Student: The target is a putative zinc ribbon domain-containing protein from bacteria: MERVYKNCQSCGMPMKRDDHGGGTNADGSRNVMYCSHCYQDGRFTVRNITVEDMKVQVRGKLKAVGFPGFVASFFTRNLHKLERWKIHTMAVE

The starting antibody Fv, numbered sequentially along each chain, is: VH: QVQLVQSGAEVKKPGSSVKVSCKASGYNLELFLLSWVRQAPGQGLEWIGGIIHLIDLENYNAKFQGRVTITVDKSTTTAYMELSSLRSEDTAVYFCARDPFKEAEGYFIVWGQGTTVTVSS VL: DIQMTQSPSSLSASVGDRVTITCKASQSIDDHLAWYQQKPGKAPKFLIYATESSSSGVPDRFSGSGSGTDFTLTISSLQPEDFATYFCQQFKEFTLTFGQGTKLEIK

Computed backbone of the complex, before any changes:
């Protein structure tokens, strides 16, 4: 198995935990870079958001599951380093 | 009822490694913050690091960065701490401990019995 | 990292005394503080989350107070089983840190 990304490059959640094994490309094939909640049919499911908006969303979900606030903060600290949010991604979806 | 049971005492030489196990019973280990804490003779408590397996999240005390690895084996409900390049000052009792898995909570309500690691030159 | 400083480092007291132990954080930790009791040769035991008066399995004589940077553990009337070492711990950040401990000894 040569999976390049262990974590969704949009939200940071483990790809291994994704019920569908990843998102979907435009041709219907399995995407291994982004999870099924973030990426479908070759497009991000939540568009026109900043990385800071994504951090807030992910922190909210982690807290709702029952994780401590310091866990949510630490999990999202480097979200901007994920492939979706890298410096030339000024076309925020 | 709910317990963390650790492996037995270890005597090691400087420069070697030790791997301590912490077996959970009665719950799903991957949901909790599982930490390792050590106590040198006559000293206080020192947090080594922690892991939440479900979300692949881990962090370590900078003092141990590069020498420690915490892992979880979900199939056996066992956590491990491996400390390498051992020195005499690593002589301590090593505890595993877990949180209550509650919002805004990070205190340790369940502790293992401790594992004595002695590093003698 | 957030440093936790306890005082006193050790304390001698008699059964029946009222005892206070303080813990100071190097920066605000809101109410994200825990207290532990440890007897010789045993693992630490969780006592109190921050300002709770008591919790399951913890005698009513134990109470916590404080917020921000300054916290106090109070034992209202010492019992023989209370002679132990007490630690505070912050959980504001994911580099968890403990105070150095306060050893409570019989006078």
């Amino acid at each position: 198995m040569e999976r390049v990304y262990k974590n969704c490059q949009s939200c940071g959640m483990p790809m291994k935990r994704d019920d569908h094994g990843g998102g979907t490309n435009a041709d219907g094939s399995r995407n291994v870079m982004y999870c099924s909640h973030c990426y479908q049919d070759g497009r991000f499911t939540v568009r026109n958001i900043t990385v800071e908006d994504m951090k807030v969303q992910v922190r909210g979900k982690l807290k709702a599951v029952g994780f401590p606030g310091f866990v949510a903060s630490f999990f999202t600290r480097n979200l901007h380093k994920l492939e979706r949010w890298k410096i030339h991604t000024m076309a925020v979806e | 009822q709910v317990q963390l049971v650790q492996s037995g005492a270890e005597v090691k030489k400087p420069g070697s490694s030790v791997k301590v196990s912490c077996k959970a019973s009665g719950y799903n280990l991957e949901l909790f913050l599982l930490s390792w804490v050590r106590q040198a003779p006559g000293q206080g408590l020192e947090w080594i690091g922690g892991i939440i397996h479900l979300i692949d999240l881990e962090n370590y005390n900078a003092k141990f960065q590069g020498r420690v690895t915490i892992t979880v084996d979900k199939s056996t409900t066992t956590a491990y701490m491996e400390l390498s390049s051992l020195r005499s000052e690593d002589t301590a009792v090593y505890f595993c401990a877990r949180d209550p898995f509650k919002e805004a909570e990070g205190y340790f309500i369940v502790w293992g019995q401790g594992t004595t690691v002695t590093v003698s030159s | 990292d957030i440093q936790m400083t306890q005082s006193p480092s050790s304390l001698s007291a008699s059964v029946g005394d009222r005892v206070t132990i303080t813990c100071k954080a190097s920066q605000s930790i809101d109410d994200h503080l825990a207290w532990y009791q440890q007897k010789p040769g045993k693992a630490p035991k969780f006592l109190i989350y921050a300002t709770e008066s008591s919790s399951s399995g913890v005698p009513d004589r134990f109470s916590g107070s404080g917020s921000g940077t300054d916290f106090t553990l109070t034992i209202s009337s010492l019992q023989p089983e209370d002679f132990a070492t007490y630690f505070c711990q912050q959980f504001k950040e994911f580099t968890l840190t403990f105070g150095q401990g306060t050893k409570l000894e019989i006078k």

Tutor: Every structure and binding effect here is computed, not measured.

Student: VH Glu103 brushes target Gly66, and VH Ala104 grazes target Phe67, Pro68 and Gly69. How would VH E103D+A104G fare?

Tutor: Likely better than the start, so it becomes the working design. Contacts stay light, with VH Gly104 also reaching target Gly66. Smaller residues may help CDR-H3 settle against this target loop.

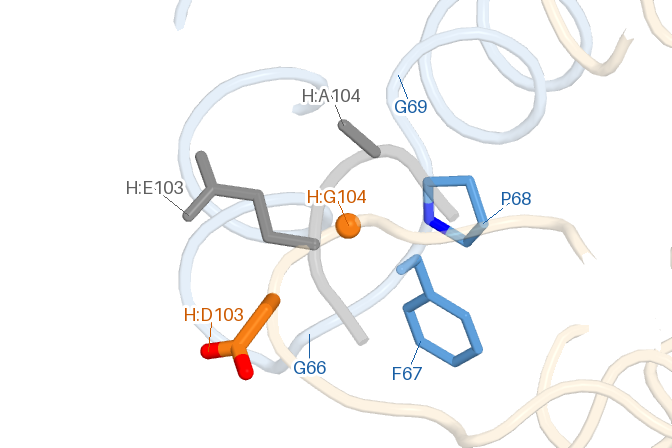
VH E103D+A104G by target Gly66 to Gly69, with old side chains gray, new ones orange and the target blue. Here and below, any dashes link polar atoms that lie close in one sampled model; the text follows the consensus of the predictions, so the two can differ.

Student: VH His53 has a backbone hydrogen bond to target Arg17, and VH Gly106 skims target Pro68 and Phe70. What should VH H53Y+G106W do?

Tutor: It is expected to diminish binding. The bond persists and the tryptophan presses on target Phe70, but VH Leu33 loses that ring, perhaps crowded out. Contacts around target Arg17 also rearrange.

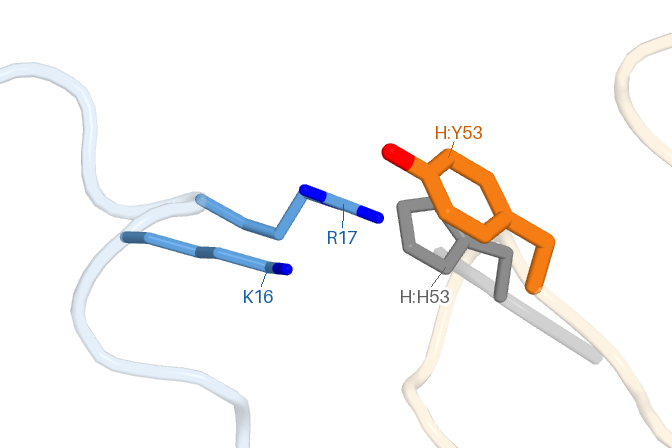
VH H53Y beside target Lys16 and Arg17.

Student: VH Ile55 rests against target Leu62, Phe67 and Phe75, VH Gly104 skirts the Gly66 loop, and VL Phe91 and Leu96 meet target Phe70. Does VH I55F+G104S with VL F91Y+L96Y damage binding?

Tutor: It does: predicted binding suffers badly, and no reliable complex emerges. Larger rings may overfill these hydrophobic sites, though no single change can be blamed.

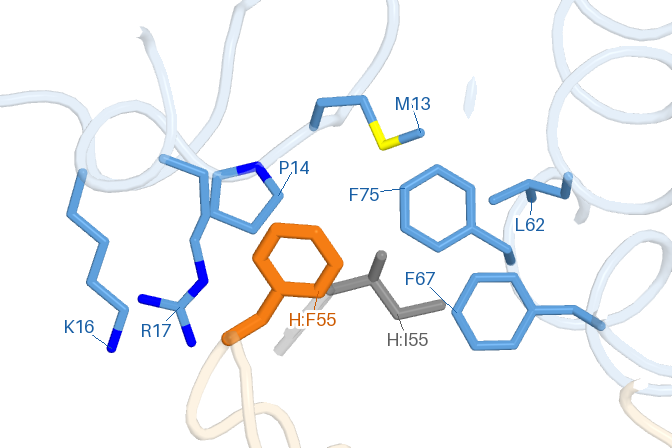
VH I55F laid onto the earlier pose, near target Leu62, Phe67 and Phe75.

Student: VH Leu54 lies against target Arg17, with a backbone hydrogen bond. How would VH L54Y+G104V, also replacing that loop-skirting glycine, compare?

Tutor: Likely worse than the working design. The tyrosine keeps both interactions, but VH Phe101 loses its packing on target Val65 and Gly66. The branched valine may shift CDR-H3.

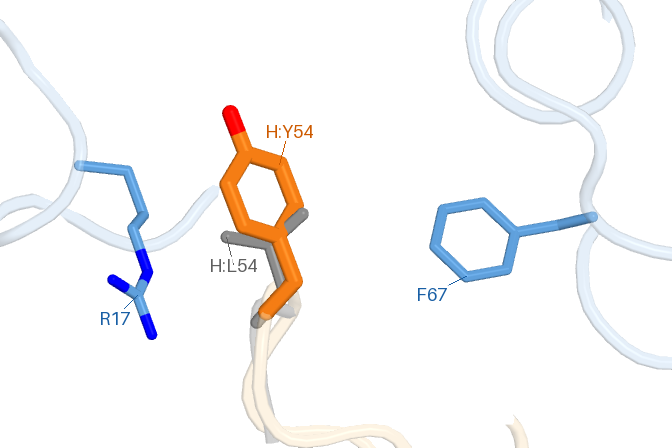
VH L54Y with target Arg17 and Phe67.

Student: VL Phe94 sits against target Phe70 and Phe74. What is expected of VL F94W with VH I55L, at the target's Leu62, Phe67 and Phe75 patch?

Tutor: Weaker predicted binding. Both positions keep their partners, and the leucine adds target Met13, so the contacts don't explain the decline.

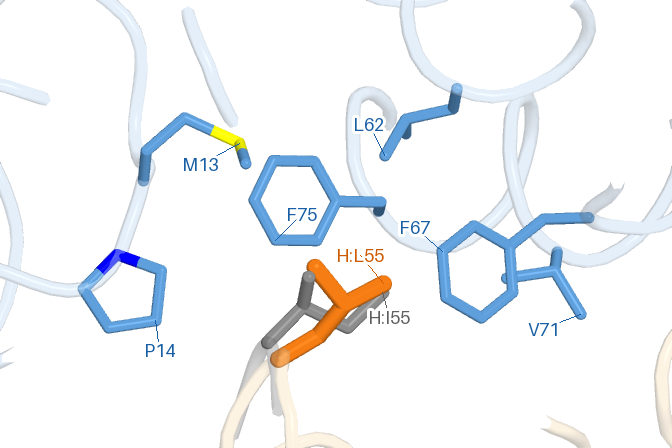
VH I55L among target Met13, Leu62, Phe67 and Phe75.

Student: VH Glu30 forms a salt bridge with target Arg17, VH Glu58 grazes target Phe74, VH Phe101 covers target Val65 to Phe67, and VL Phe91 meets target Phe70. Is VH E30D+E58T+F101L with VL F91V harmful?

Tutor: Yes, modelled binding suffers. The salt bridge disappears, and VH Thr58 and Leu101 find no lasting contact, although VL Val91 retains target Phe70. The shorter side chains may lack the reach.

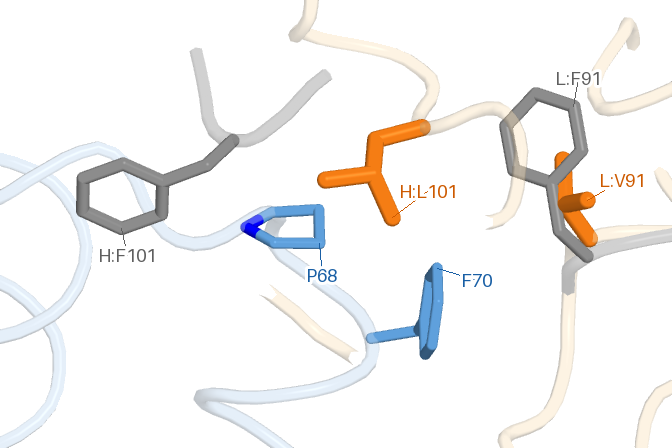
VH F101L and VL F91V near target Pro68 and Phe70, with the old binder laid onto the new pose.

Student: VH Leu57 leans on target Phe74 and Phe75. How would VH L57Y+F101L fare, again replacing the ring over target Val65 to Phe67?

Tutor: Likely far worse, with no trustworthy placement. Tyrosine may be too large or polar for that aromatic patch, while leucine offers less surface than phenylalanine.

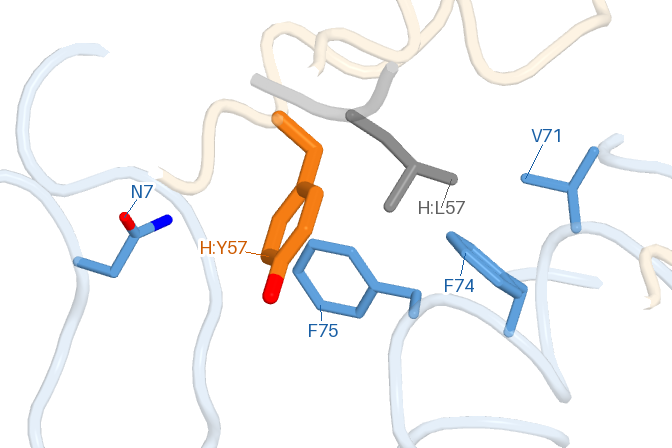
VH L57Y near target Val71, Phe74 and Phe75.

Student: What should VL F94I alone do, replacing the ring against target Phe70 and Phe74?

Tutor: It is expected to diminish binding sharply, leaving no convincing complex. Those target phenylalanines probably need a broad aromatic partner, which branched isoleucine cannot imitate.

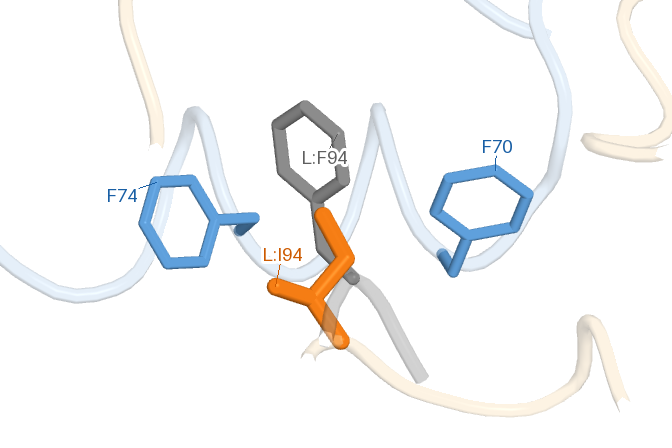
VL F94I laid onto the earlier pose, beside target Phe70 and Phe74.

Student: VH Asp56 contacts target Pro14 and forms a salt bridge with target Lys16, while VH Asp99 brushes target Pro68. Does VH D56P+D99E hurt?

Tutor: Yes, predicted binding falls steeply, and the binder's position becomes uncertain. Proline removes the charge that pairs with the lysine and may distort CDR-H2, though the glutamate could contribute.

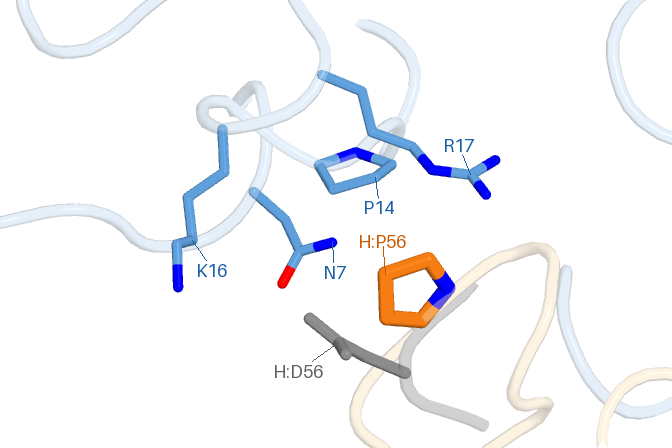
VH D56P near target Pro14, Lys16 and Arg17.

Student: VH Leu33 presses on target Phe70, which VL Lys92 only grazes. How would VH L33P with VL K92L compare?

Tutor: Likely much worse, without a dependable bound structure. Proline might disturb the backbone supporting the contact with target Phe70, but its effect isn't isolated.

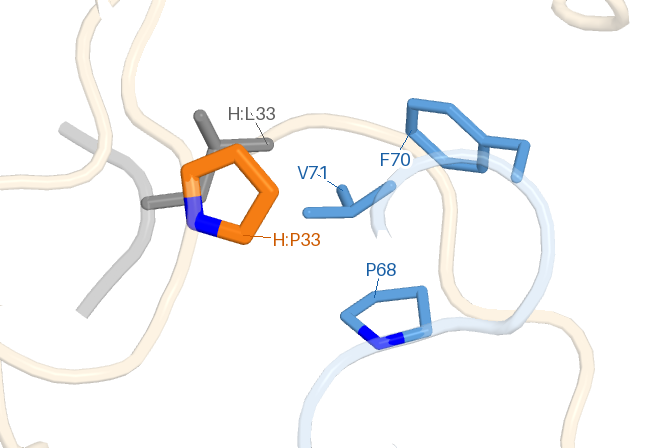
VH L33P with target Pro68, Phe70 and Val71.

Student: VH Ile52 meets target Phe67 and Val71, VH Leu54 holds target Arg17, VH Gly106 skims target Pro68 and Phe70, and VL Phe91 abuts that same ring. What about VH I52N+L54D+G106T with VL F91L?

Tutor: Binding is expected to drop greatly, and no credible arrangement appears. Burying polar groups where hydrophobic ones sit is a plausible cost, since they must shed water.

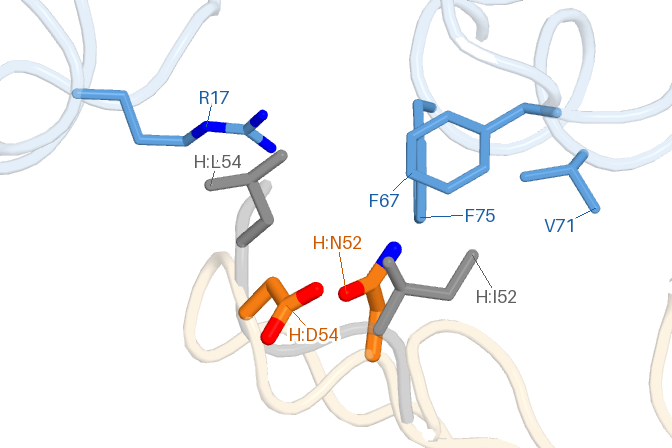
VH I52N+L54D near target Arg17, Phe67 and Val71.

Student: VH His53 hydrogen-bonds to target Arg17, and VH Ile55 occupies the target's Leu62 patch. VH Lys102 and Glu105 brush target Gly66 and Pro68, respectively. Does VH H53Y+I55L+K102G+E105K damage binding?

Tutor: It doesn't; predicted binding improves, and this becomes the working design. VH Tyr53 keeps the backbone bond and now lies against target Arg17, while VH Leu55 adds target Met13. VH Gly102 has no stable contact, and VH Lys105 stays peripheral. The added packing may help, but the credit cannot be divided.

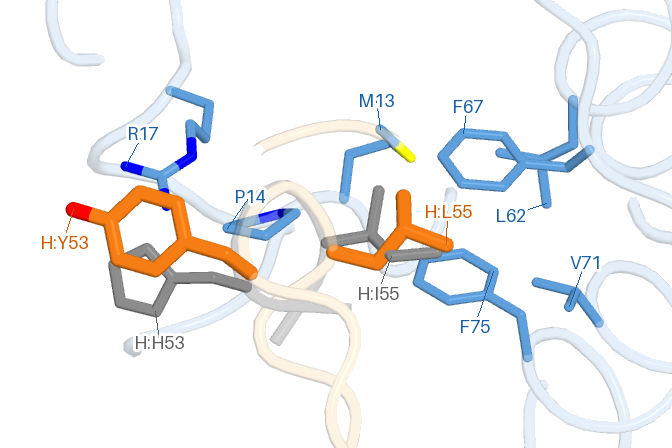
VH H53Y+I55L with target Met13, Arg17, Leu62 and Phe75.

Student: VH Gly104 and Lys105 now just reach target Pro68. How would a variant carrying VH G104L+K105Y fare?

Tutor: Likely far worse than the working design, with no well-defined complex. Every variant replacing VH Gly104 loses ground, suggesting a need for glycine's size or flexibility, though each carries other changes.

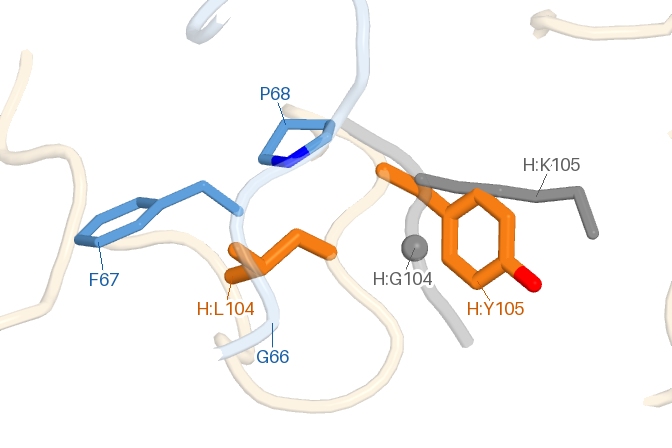
VH G104L+K105Y beside target Gly66, Phe67 and Pro68.

Student: VH Gly106 lightly touches target Phe70. What is expected from VH G106W alone?

Tutor: Diminished binding, by prediction, even though the tryptophan lies against target Pro68, Phe70 and Val71. Accommodating its bulk may cost more than those contacts repay.

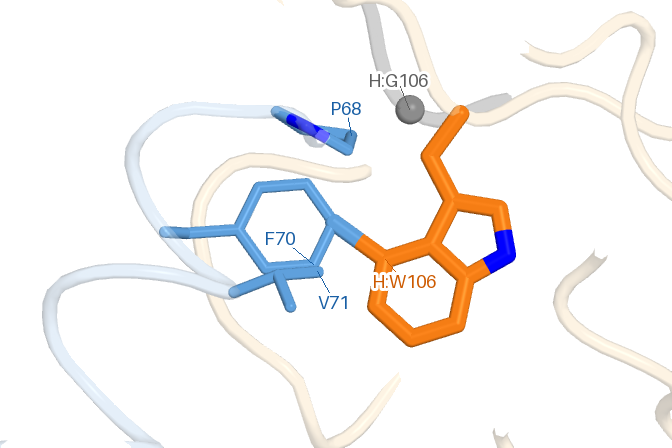
VH G106W with target Pro68, Phe70 and Val71.

Student: Does VL F94W alone, changing the ring against target Phe70 and Phe74, damage binding?

Tutor: It doesn't; computed binding improves, and the change is kept. The partners are unchanged, but the broader indole may cover them better. Yet this change loses when paired with VH I55L in the earlier background, so the surrounding residues seem to matter.

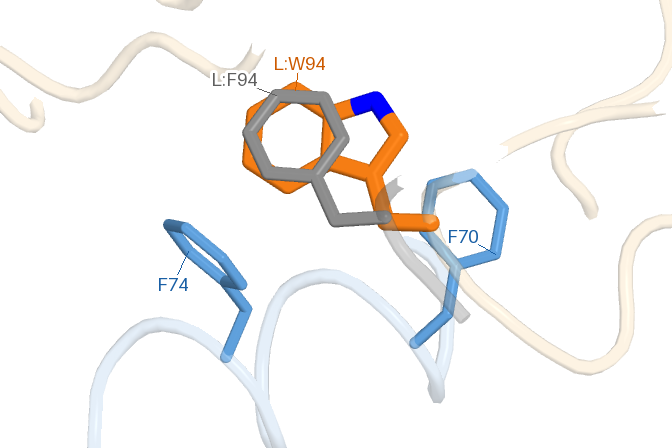
VL F94W against target Phe70 and Phe74.

Student: Which design is best overall?

Tutor: The one carrying VH H53Y+I55L+K102G+E103D+A104G+E105K and VL F94W: VH: QVQLVQSGAEVKKPGSSVKVSCKASGYNLELFLLSWVRQAPGQGLEWIGGIIYLLDLENYNAKFQGRVTITVDKSTTTAYMELSSLRSEDTAVYFCARDPFGDGKGYFIVWGQGTTVTVSS VL: DIQMTQSPSSLSASVGDRVTITCKASQSIDDHLAWYQQKPGKAPKFLIYATESSSSGVPDRFSGSGSGTDFTLTISSLQPEDFATYFCQQFKEWTLTFGQGTKLEIK

It is predicted to bind far better than the start, with moderate confidence in the interface. In this model, VH Gly102 and Gly104 both form backbone-to-backbone hydrogen bonds with target Gly66.

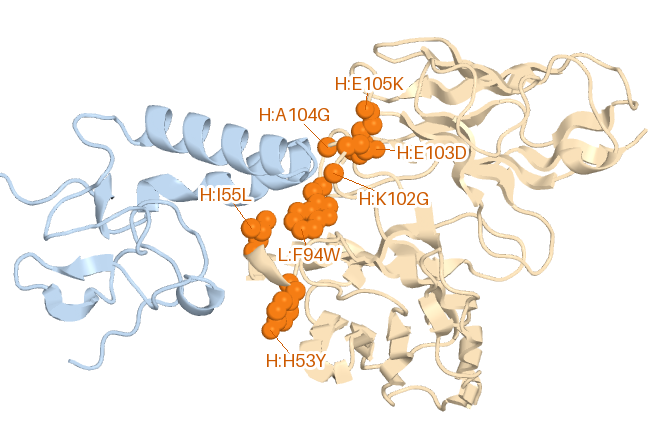
The final complex, target pale blue and binder pale orange, with side chains differing from the start as orange spheres.

Student: So what does this target want from a binder?

Tutor: The predictions favor closely fitted hydrophobic cover for its phenylalanines. VH Leu33 and VL Phe91 and Leu96 surround target Phe70, and an aromatic at VL 94, here preferably tryptophan, spans target Phe70 and Phe74. Aliphatic VH Ile52, Leu55 and Leu57 serve the patch around target Phe67 and Phe75, while VH Phe101 covers target Val65 to Phe67. VH Tyr53 and Leu54 engage target Arg17, and VH Asp56 meets target Pro14.

They also favor glycine at VH 104 and 106. They disfavor isoleucine at VL 94 and tryptophan at VH 106. Less certainly, because those changes come in groups, they disfavor proline at VH 33 or 56, rings at VH 55 or 57, small polar residues at VH 52 or 54, and losing the ring at VH 101.